# Side-chain swaps in a nanobody against SpoVG

The target is the putative septation protein SpoVG from Acholeplasmataceae, possibly just one domain of it.

Target sequence: MKVTDVKIRKINGESRLRGVASIAFDDCFVVNDIRIIEGEKGIFIAMPSRKTTKGTFRDIAHPVNTETRQVIEESILTKYQDVLNNPVEDKPEQEN

Starting nanobody: EVQLVESGGGLVQAGGSLRLSCVASGITVSKNKLAWYRQPPGNERDWVATILRKVLFYADSVKGRFTVSRDNAKNTLYLQMNSLEPEDTATYYCWDGNNEIWGQGTLVTVSS

Predicted structure:
């Protein structure tokens, strides 16, 4: 399973939320609404989640091992850094 | 089996510089998510910087003054600290995110 695309929407104004990412696998599967968080515990990603009927939060999609989590995180944080270095580009160049 | 050993701490005057080292064994510093944290006396541990492959991020309080680098041949992570201030006084820790392992820390004291 390969990361084949990453799209970032940079967010200003939230204290810890720095952006929202979409990631595509093998050009055939997309996970949306991955959050990029920067705070006192460092910089990391948070997978999309929803509140359960019991009041807890559950990830809708998530990696099941450390290696996969780091591939996803590296891919997103790499693209995020590229977006920071090219601040005038706000719209997607293309969609696949 | 994974070990991280920090060194290079000491007493330095405000405005001075220090370079900290974190020698790693059992991991590859070029591949793992690695970070520097610091714990000021009597306070919680604060994030300083993260390196994941080619991606570098710094806490706002150190940006522009601290630089992370690594030497892959020596399997060592570095923290170059410039323009040190008394509030940089802390025990500095190297952290490996893949295994969630901490080093023992190295004390930096910045005097006014």
């Amino acid at each position: 399973m390969k990361v084949t695309d990453v799209k970032i929407r940079k967010i200003n104004g939230e204290s810890r939320l720095r952006g929202v990412a979409s990631i595509a696998f093998d050009d055939c599967f997309v996970v949306n609404d991955i959050r990029i968080i920067e705070g006192e515990k460092g910089i990391f990603i948070a997978m999309p989640s929803r509140k359960t009927t019991k009041g807890t939060f559950r990830d809708i999609a998530h990696p099941v091992n450390t290696e996969t989590r780091q591939v996803i995180e590296e891919s997103i944080l790499t693209k995020y850094q590229d977006v920071l270095n090219n601040p005038v580009e706000d719209k997607p160049e293309q969609e696949n | 089996e994974v070990q991280l050993v920090e060194s290079g701490g000491g007493l330095v005057q405000a405005g001075g510089s220090l370079r900290l080292s974190c020698v790693a064994s059992g991991i590859t510093v070029s591949k793992n998510k690695l970070a520097w944290y610091r714990q000021p006396p009597g306070n919680e541990r604060d994030w300083v910087a993260t390196i994941l492959r080619k991606v570098l991020f710094y806490a706002d309080s150190v940006k522009g003054r601290f630089t992370v680098s690594r030497d892959n041949a020596k399997n060592t992570l570095y923290l170059q600290m410039n323009s040190l201030e008394p509030e940089d006084t802390a025990t500095y820790y190297c952290w490996d995110g893949n295994n969630e392992i901490w080093g023992q820390g190295t004390l930096v004291t910045v005097s006014s």

The site combines a helical surface (T66, Q70, E73, E74, L77, T78, Y80, Q81) with a strand-loop-strand stretch from E38 to F44. Numbering runs sequentially along each chain, with no antibody scheme. All structures and binding outcomes here are computed, and none is measured.

At the start, the nanobody's CDR2 lies along the helical surface, its K33 pairs with target E73, and its framework residues Y37 and W47 meet the target loop. Each design is made from the best so far, the template, and compared with it. Swapped residues always belong to the nanobody, and their partners to SpoVG.

## N98->Y

With N98->Y in CDR3, predicted affinity decreases. Asparagine touches target Q70 and hydrogen-bonds to it, whereas tyrosine keeps only the touch. Nanobody T50 also loses contact with target I43, so the bulky ring may disturb the wider fit.

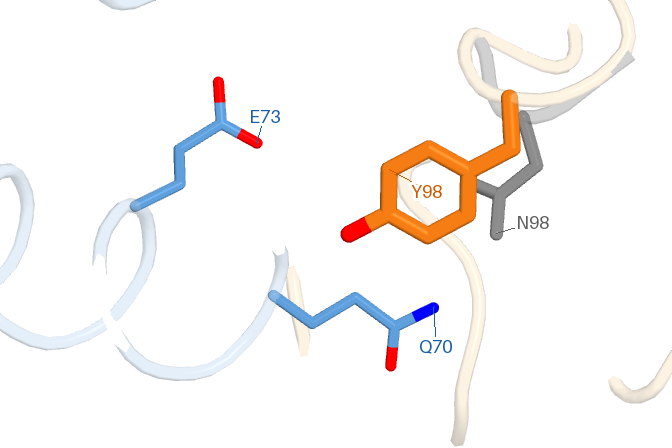
N98->Y near target Q70 and E73, with the old binder laid onto the new pose, the old side chain gray, the new one orange and target residues blue. These views use one predicted model apiece and draw its polar contacts as dashes; the discussion ignores those that don't recur across predictions.

## K54->P

K54->P in CDR2 is predicted to bind much worse, with no reliable placement on the target. Lysine only grazes target Q81, so its contacts explain little. Proline may instead restrict the loop's backbone.

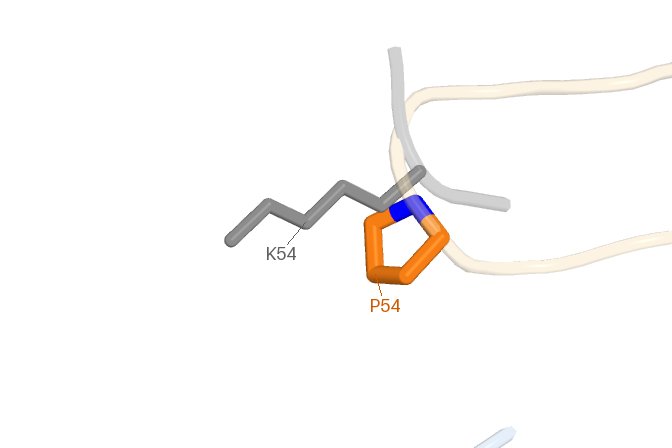
K54->P, with no target residue close enough to draw.

## N98->I

N98->I leaves predicted binding essentially unchanged. The hydrogen bond to target Q70 goes, but isoleucine rests against both T66 and Q70, and nanobody K33 gains a backbone hydrogen bond with Q70. These changes may balance out. The template stays.

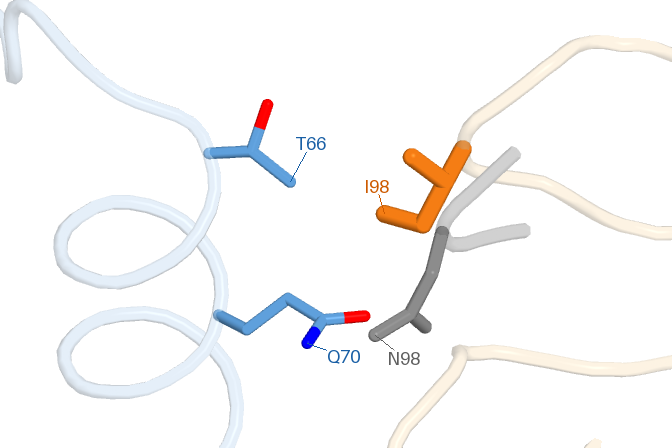
N98->I beside target T66 and Q70.

## L52->F, Y58->S and G97->H

Together, L52->F, Y58->S and G97->H bring a large predicted loss and no dependable pose. L52 sits against target E73 and E74, while Y58 and G97 only brush E38 and Q70. Larger rings at 52 or 97 could crowd the helix, but no swap can be singled out.

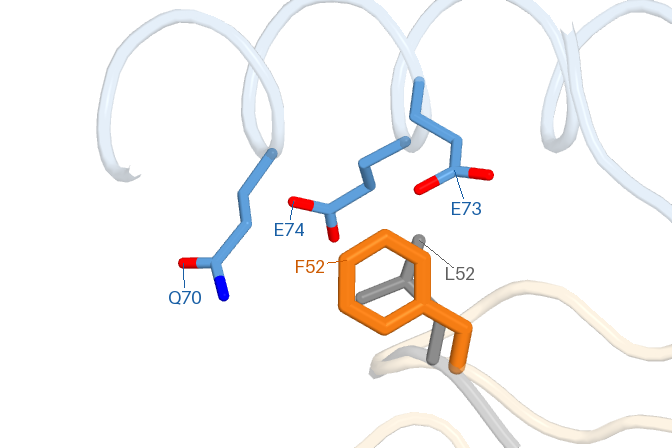
L52->F near target Q70, E73 and E74.

## T50->M, R53->Q and F57->Y

Combining T50->M, R53->Q and F57->Y is expected to reduce affinity sharply, and the pose becomes uncertain. In the template, T50 touches target I43, R53 forms a salt bridge with E74, and F57 nestles among I43, Y80 and Q81. Added bulk, lost charge or a hydroxyl in a greasy spot could each contribute.

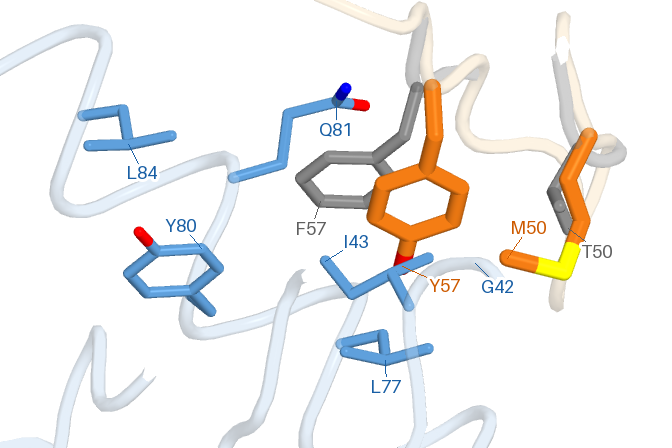
F57->Y and T50->M laid onto the earlier pose, near target I43, L77, Y80 and Q81.

## K33->H, L56->V and N98->V

For K33->H, L56->V and N98->V, predicted affinity decreases steeply, with no trustworthy complex. L56 bonds to target Q81 through the backbone, and N98 bonds to Q70. K33 in CDR1 reaches both E73 and the I43 backbone, a job that shorter, mostly neutral histidine probably cannot do, though it is not tested alone.

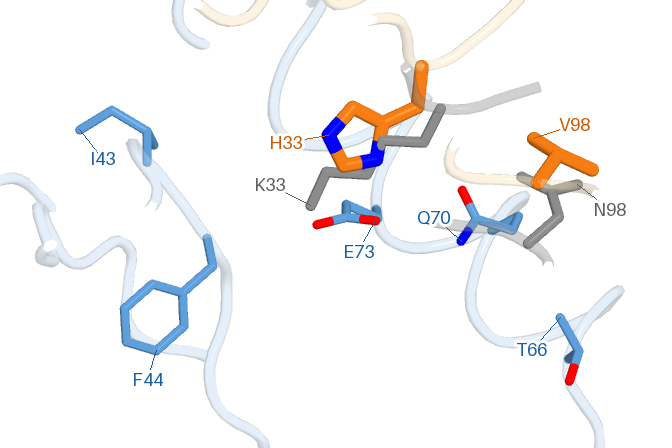
K33->H and N98->V near target I43, T66, Q70 and E73.

## L52->R, R53->L and L56->N

The design with L52->R, R53->L and L56->N is predicted to bind far worse and finds no convincing position. It moves the positive charge from 53, where it pairs with target E74, to 52, where leucine lies against E73 and E74. Nearby acids evidently do not guarantee that arginine fits, although the third swap clouds the picture.

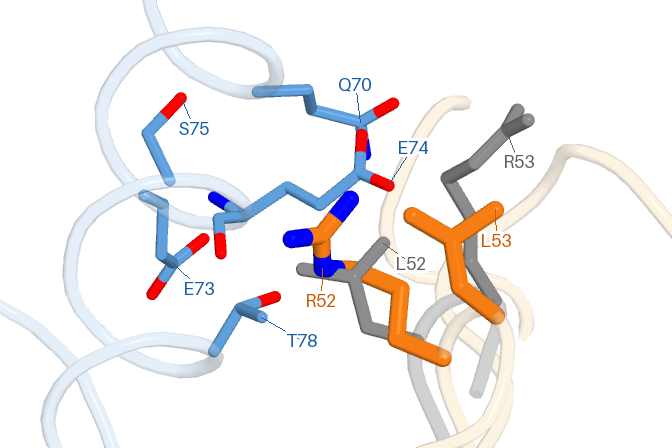
L52->R and R53->L laid onto the earlier pose, near target E73, E74 and T78.

## R53->A, F57->M and N98->Y

R53->A, F57->M and N98->Y leave predicted binding greatly reduced and the pose unresolved. The salt bridge to target E74 is removed, a flexible chain replaces the ring beside I43 and Y80, and position 98 takes a tyrosine that already fares poorly alone. The costs may add up.

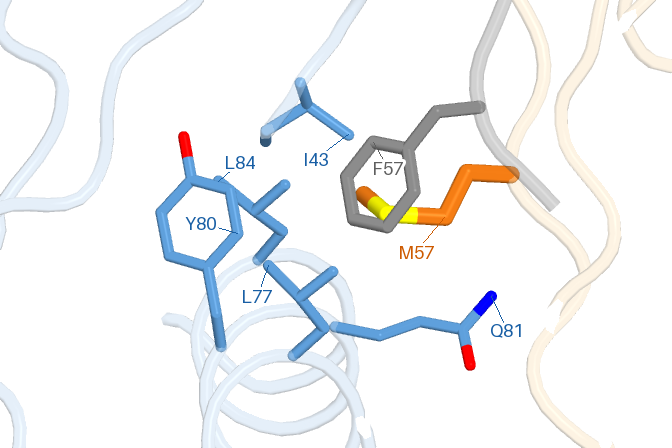
F57->M among target I43, L77, Y80 and Q81.

## K33->N, V55->R and F57->Y

With K33->N, V55->R and F57->Y comes a large predicted loss, without a credible pose. Asparagine cannot form lysine's salt bridge with target E73, arginine is long and charged where valine meets L77 and T78, and tyrosine adds polarity near I43. Any of these could be responsible.

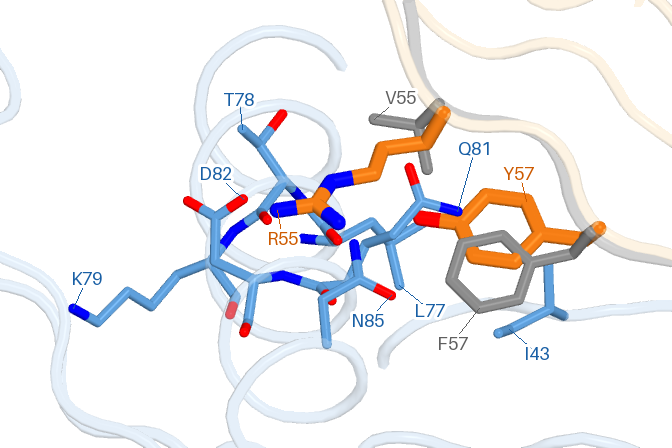
F57->Y and V55->R laid onto the earlier pose, near target I43, L77, T78 and Q81.

## T50->S, L52->R and F57->V

T50->S, L52->R and F57->V are together expected to reduce affinity heavily, leaving the placement in doubt. The swaps at 50 and 57 shrink side chains that cover target I43, plausibly opening a gap, while arginine replaces the leucine against E73 and E74.

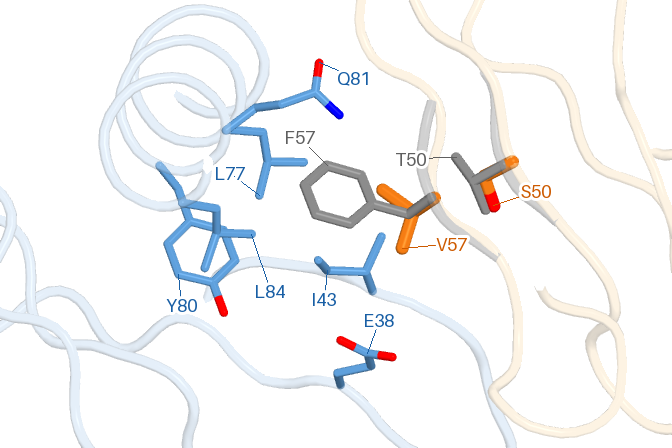
F57->V and T50->S laid onto the earlier pose, near target I43, L77 and Y80.

## L56->R, Y58->M and N98->V

With L56->R, Y58->M and N98->V, predicted affinity increases. R56 keeps the backbone hydrogen bond to target Q81, and M58, like tyrosine, only skims E38. V98 trades the Q70 bond for contact with T66, while nanobody K33 gains a backbone bond with Q70. The credit cannot be divided, and all three swaps enter the new template.

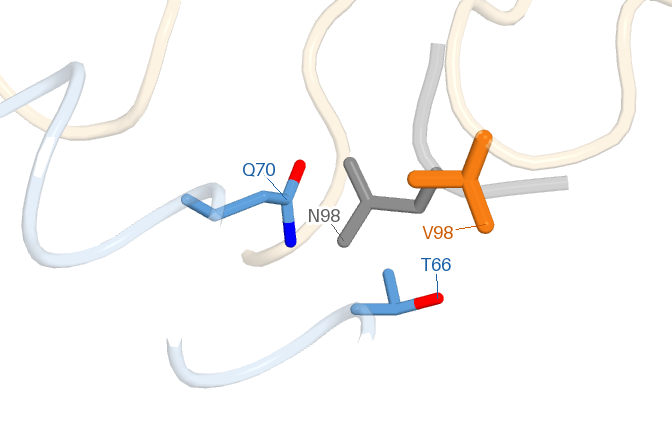
N98->V beside target T66 and Q70.

## V98->I

V98->I is predicted to bind worse. Isoleucine reaches target Q70 as well as T66, so the contacts do not explain the loss. The smaller valine may simply fit more comfortably, and it stays.

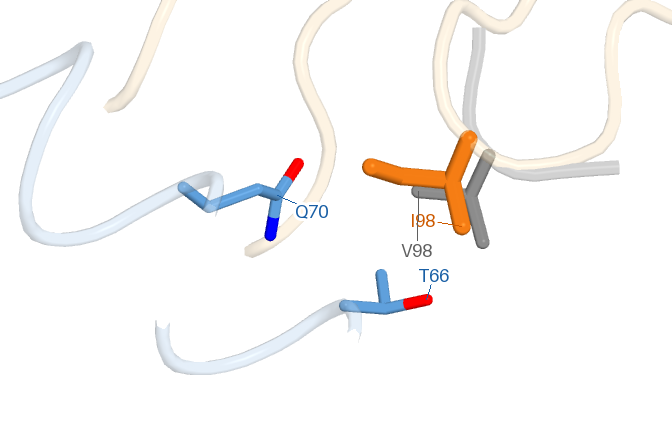
V98->I beside target T66 and Q70.

## R53->E, F57->P and V98->L

After R53->E, F57->P and V98->L, predicted binding is severely reduced, with no settled pose. Glutamate puts a negative charge beside target E74, proline removes the ring contacting I43, L77, Y80 and Q81, and leucine adds bulk near T66. Repulsion and lost packing are both plausible causes.

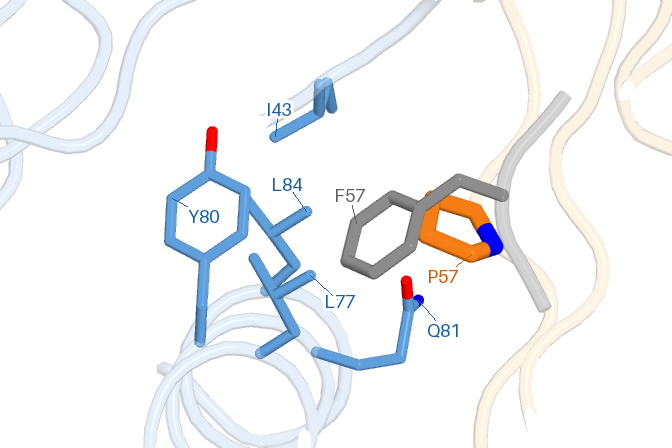
F57->P among target I43, L77, Y80 and Q81.

## R53->T

R53->T gives a predicted gain. The salt bridge disappears, but threonine stays against target E74 and hydrogen-bonds to it through both side chain and backbone. Nanobody K54 adds a backbone bond with E74, while K33 loses its bond with Q70. Short-range hydrogen bonding may suit this spot better than a long, flexible charged arm. This design becomes the template.

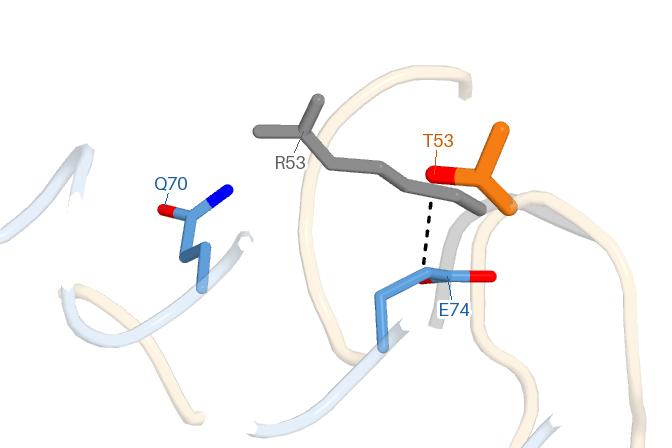
R53->T near target Q70 and E74.

## F57->S

F57->S causes a large predicted loss, and no firm pose emerges. Small, polar serine cannot cover target I43, L77, Y80 and Q81 as phenylalanine does. Made alone, this swap shows how much the predicted binding depends on position 57.

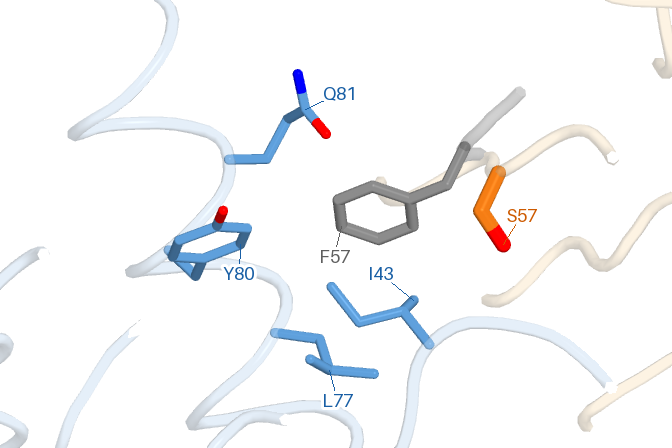
F57->S among target I43, L77, Y80 and Q81.

## V55->Y

V55->Y is expected to reduce affinity drastically, and the complex cannot be placed reliably. Valine in the template sits against target T78 and Q81, where there is probably too little room for an aromatic ring.

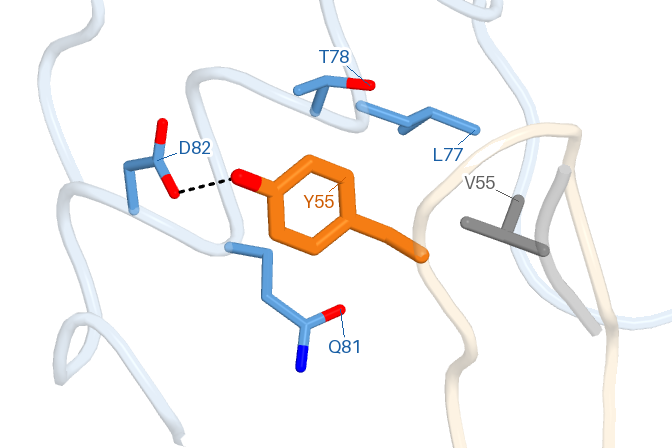
V55->Y near target L77, T78, Q81 and D82.

## M58->Q

Under M58->Q, predicted affinity holds about level. Both side chains make only glancing contact with target E38, which may be why the added polarity matters little. The template keeps methionine.

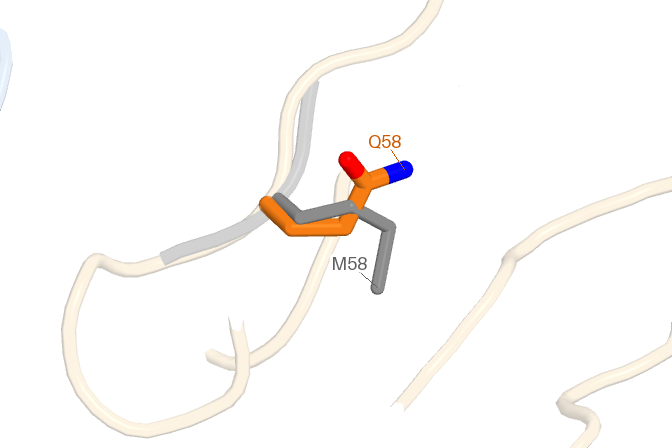
M58->Q, with no target residue close enough to draw.

## F57->L

F57->L is predicted to bind much worse. Leucine still touches target I43, L77, Y80 and Q81, but the surroundings shift. Despite some new contacts, nanobody W47 loses its backbone bond with target E40, L52 leaves L77, and T53 loses a hydrogen bond to E74. The ring's size and flat shape may keep the whole interface seated.

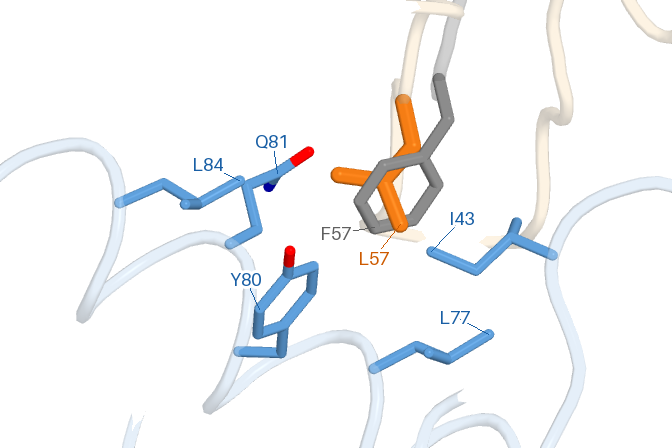
F57->L among target I43, L77, Y80 and Q81.

## The resulting nanobody

The best design carries R53->T, L56->R, Y58->M and N98->V. It is predicted to bind far better than the start, with moderate confidence in the modelled interface.

Final sequence: EVQLVESGGGLVQAGGSLRLSCVASGITVSKNKLAWYRQPPGNERDWVATILTKVRFMADSVKGRFTVSRDNAKNTLYLQMNSLEPEDTATYYCWDGVNEIWGQGTLVTVSS

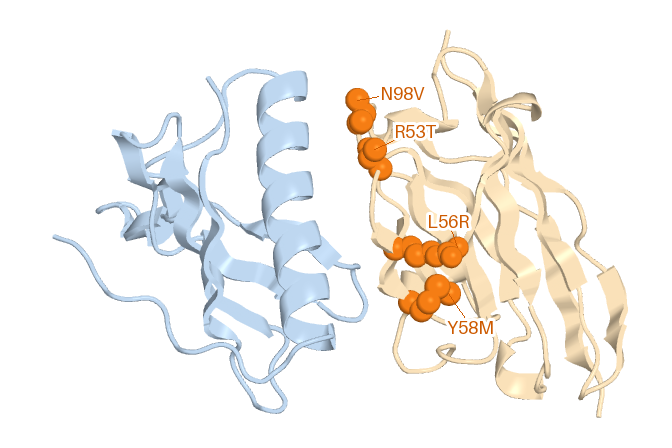
The final complex, with the target pale blue, the binder pale orange and side chains that differ from the start as orange spheres.

## What SpoVG wants from a binder

The predictions favor an interface built around CDR2. Phenylalanine at 57 covers target I43, L77, Y80 and Q81, and even leucine is a poor substitute. Compact valine suits 55, beside T78 and Q81, and threonine at 53 serves E74 better than arginine. At 98, near T66 and Q70, valine is preferred to isoleucine.

Nanobody K33 pairs with target E73, T50 meets I43, and L52 lies against E74 and L77. These look worth keeping, though they are changed only in combinations. Framework Y37 and W47, never swapped, hold the target loop. Position 56 contributes a backbone bond and accepts arginine, while 58 takes methionine or glutamine.

The predictions argue against proline at 54, tyrosine at 55 or 98, and smaller side chains at 57. They also urge caution with swapping several well-seated residues at once, since the one combination with a predicted gain leaves the side chains at 33, 50, 52, 55 and 57 intact.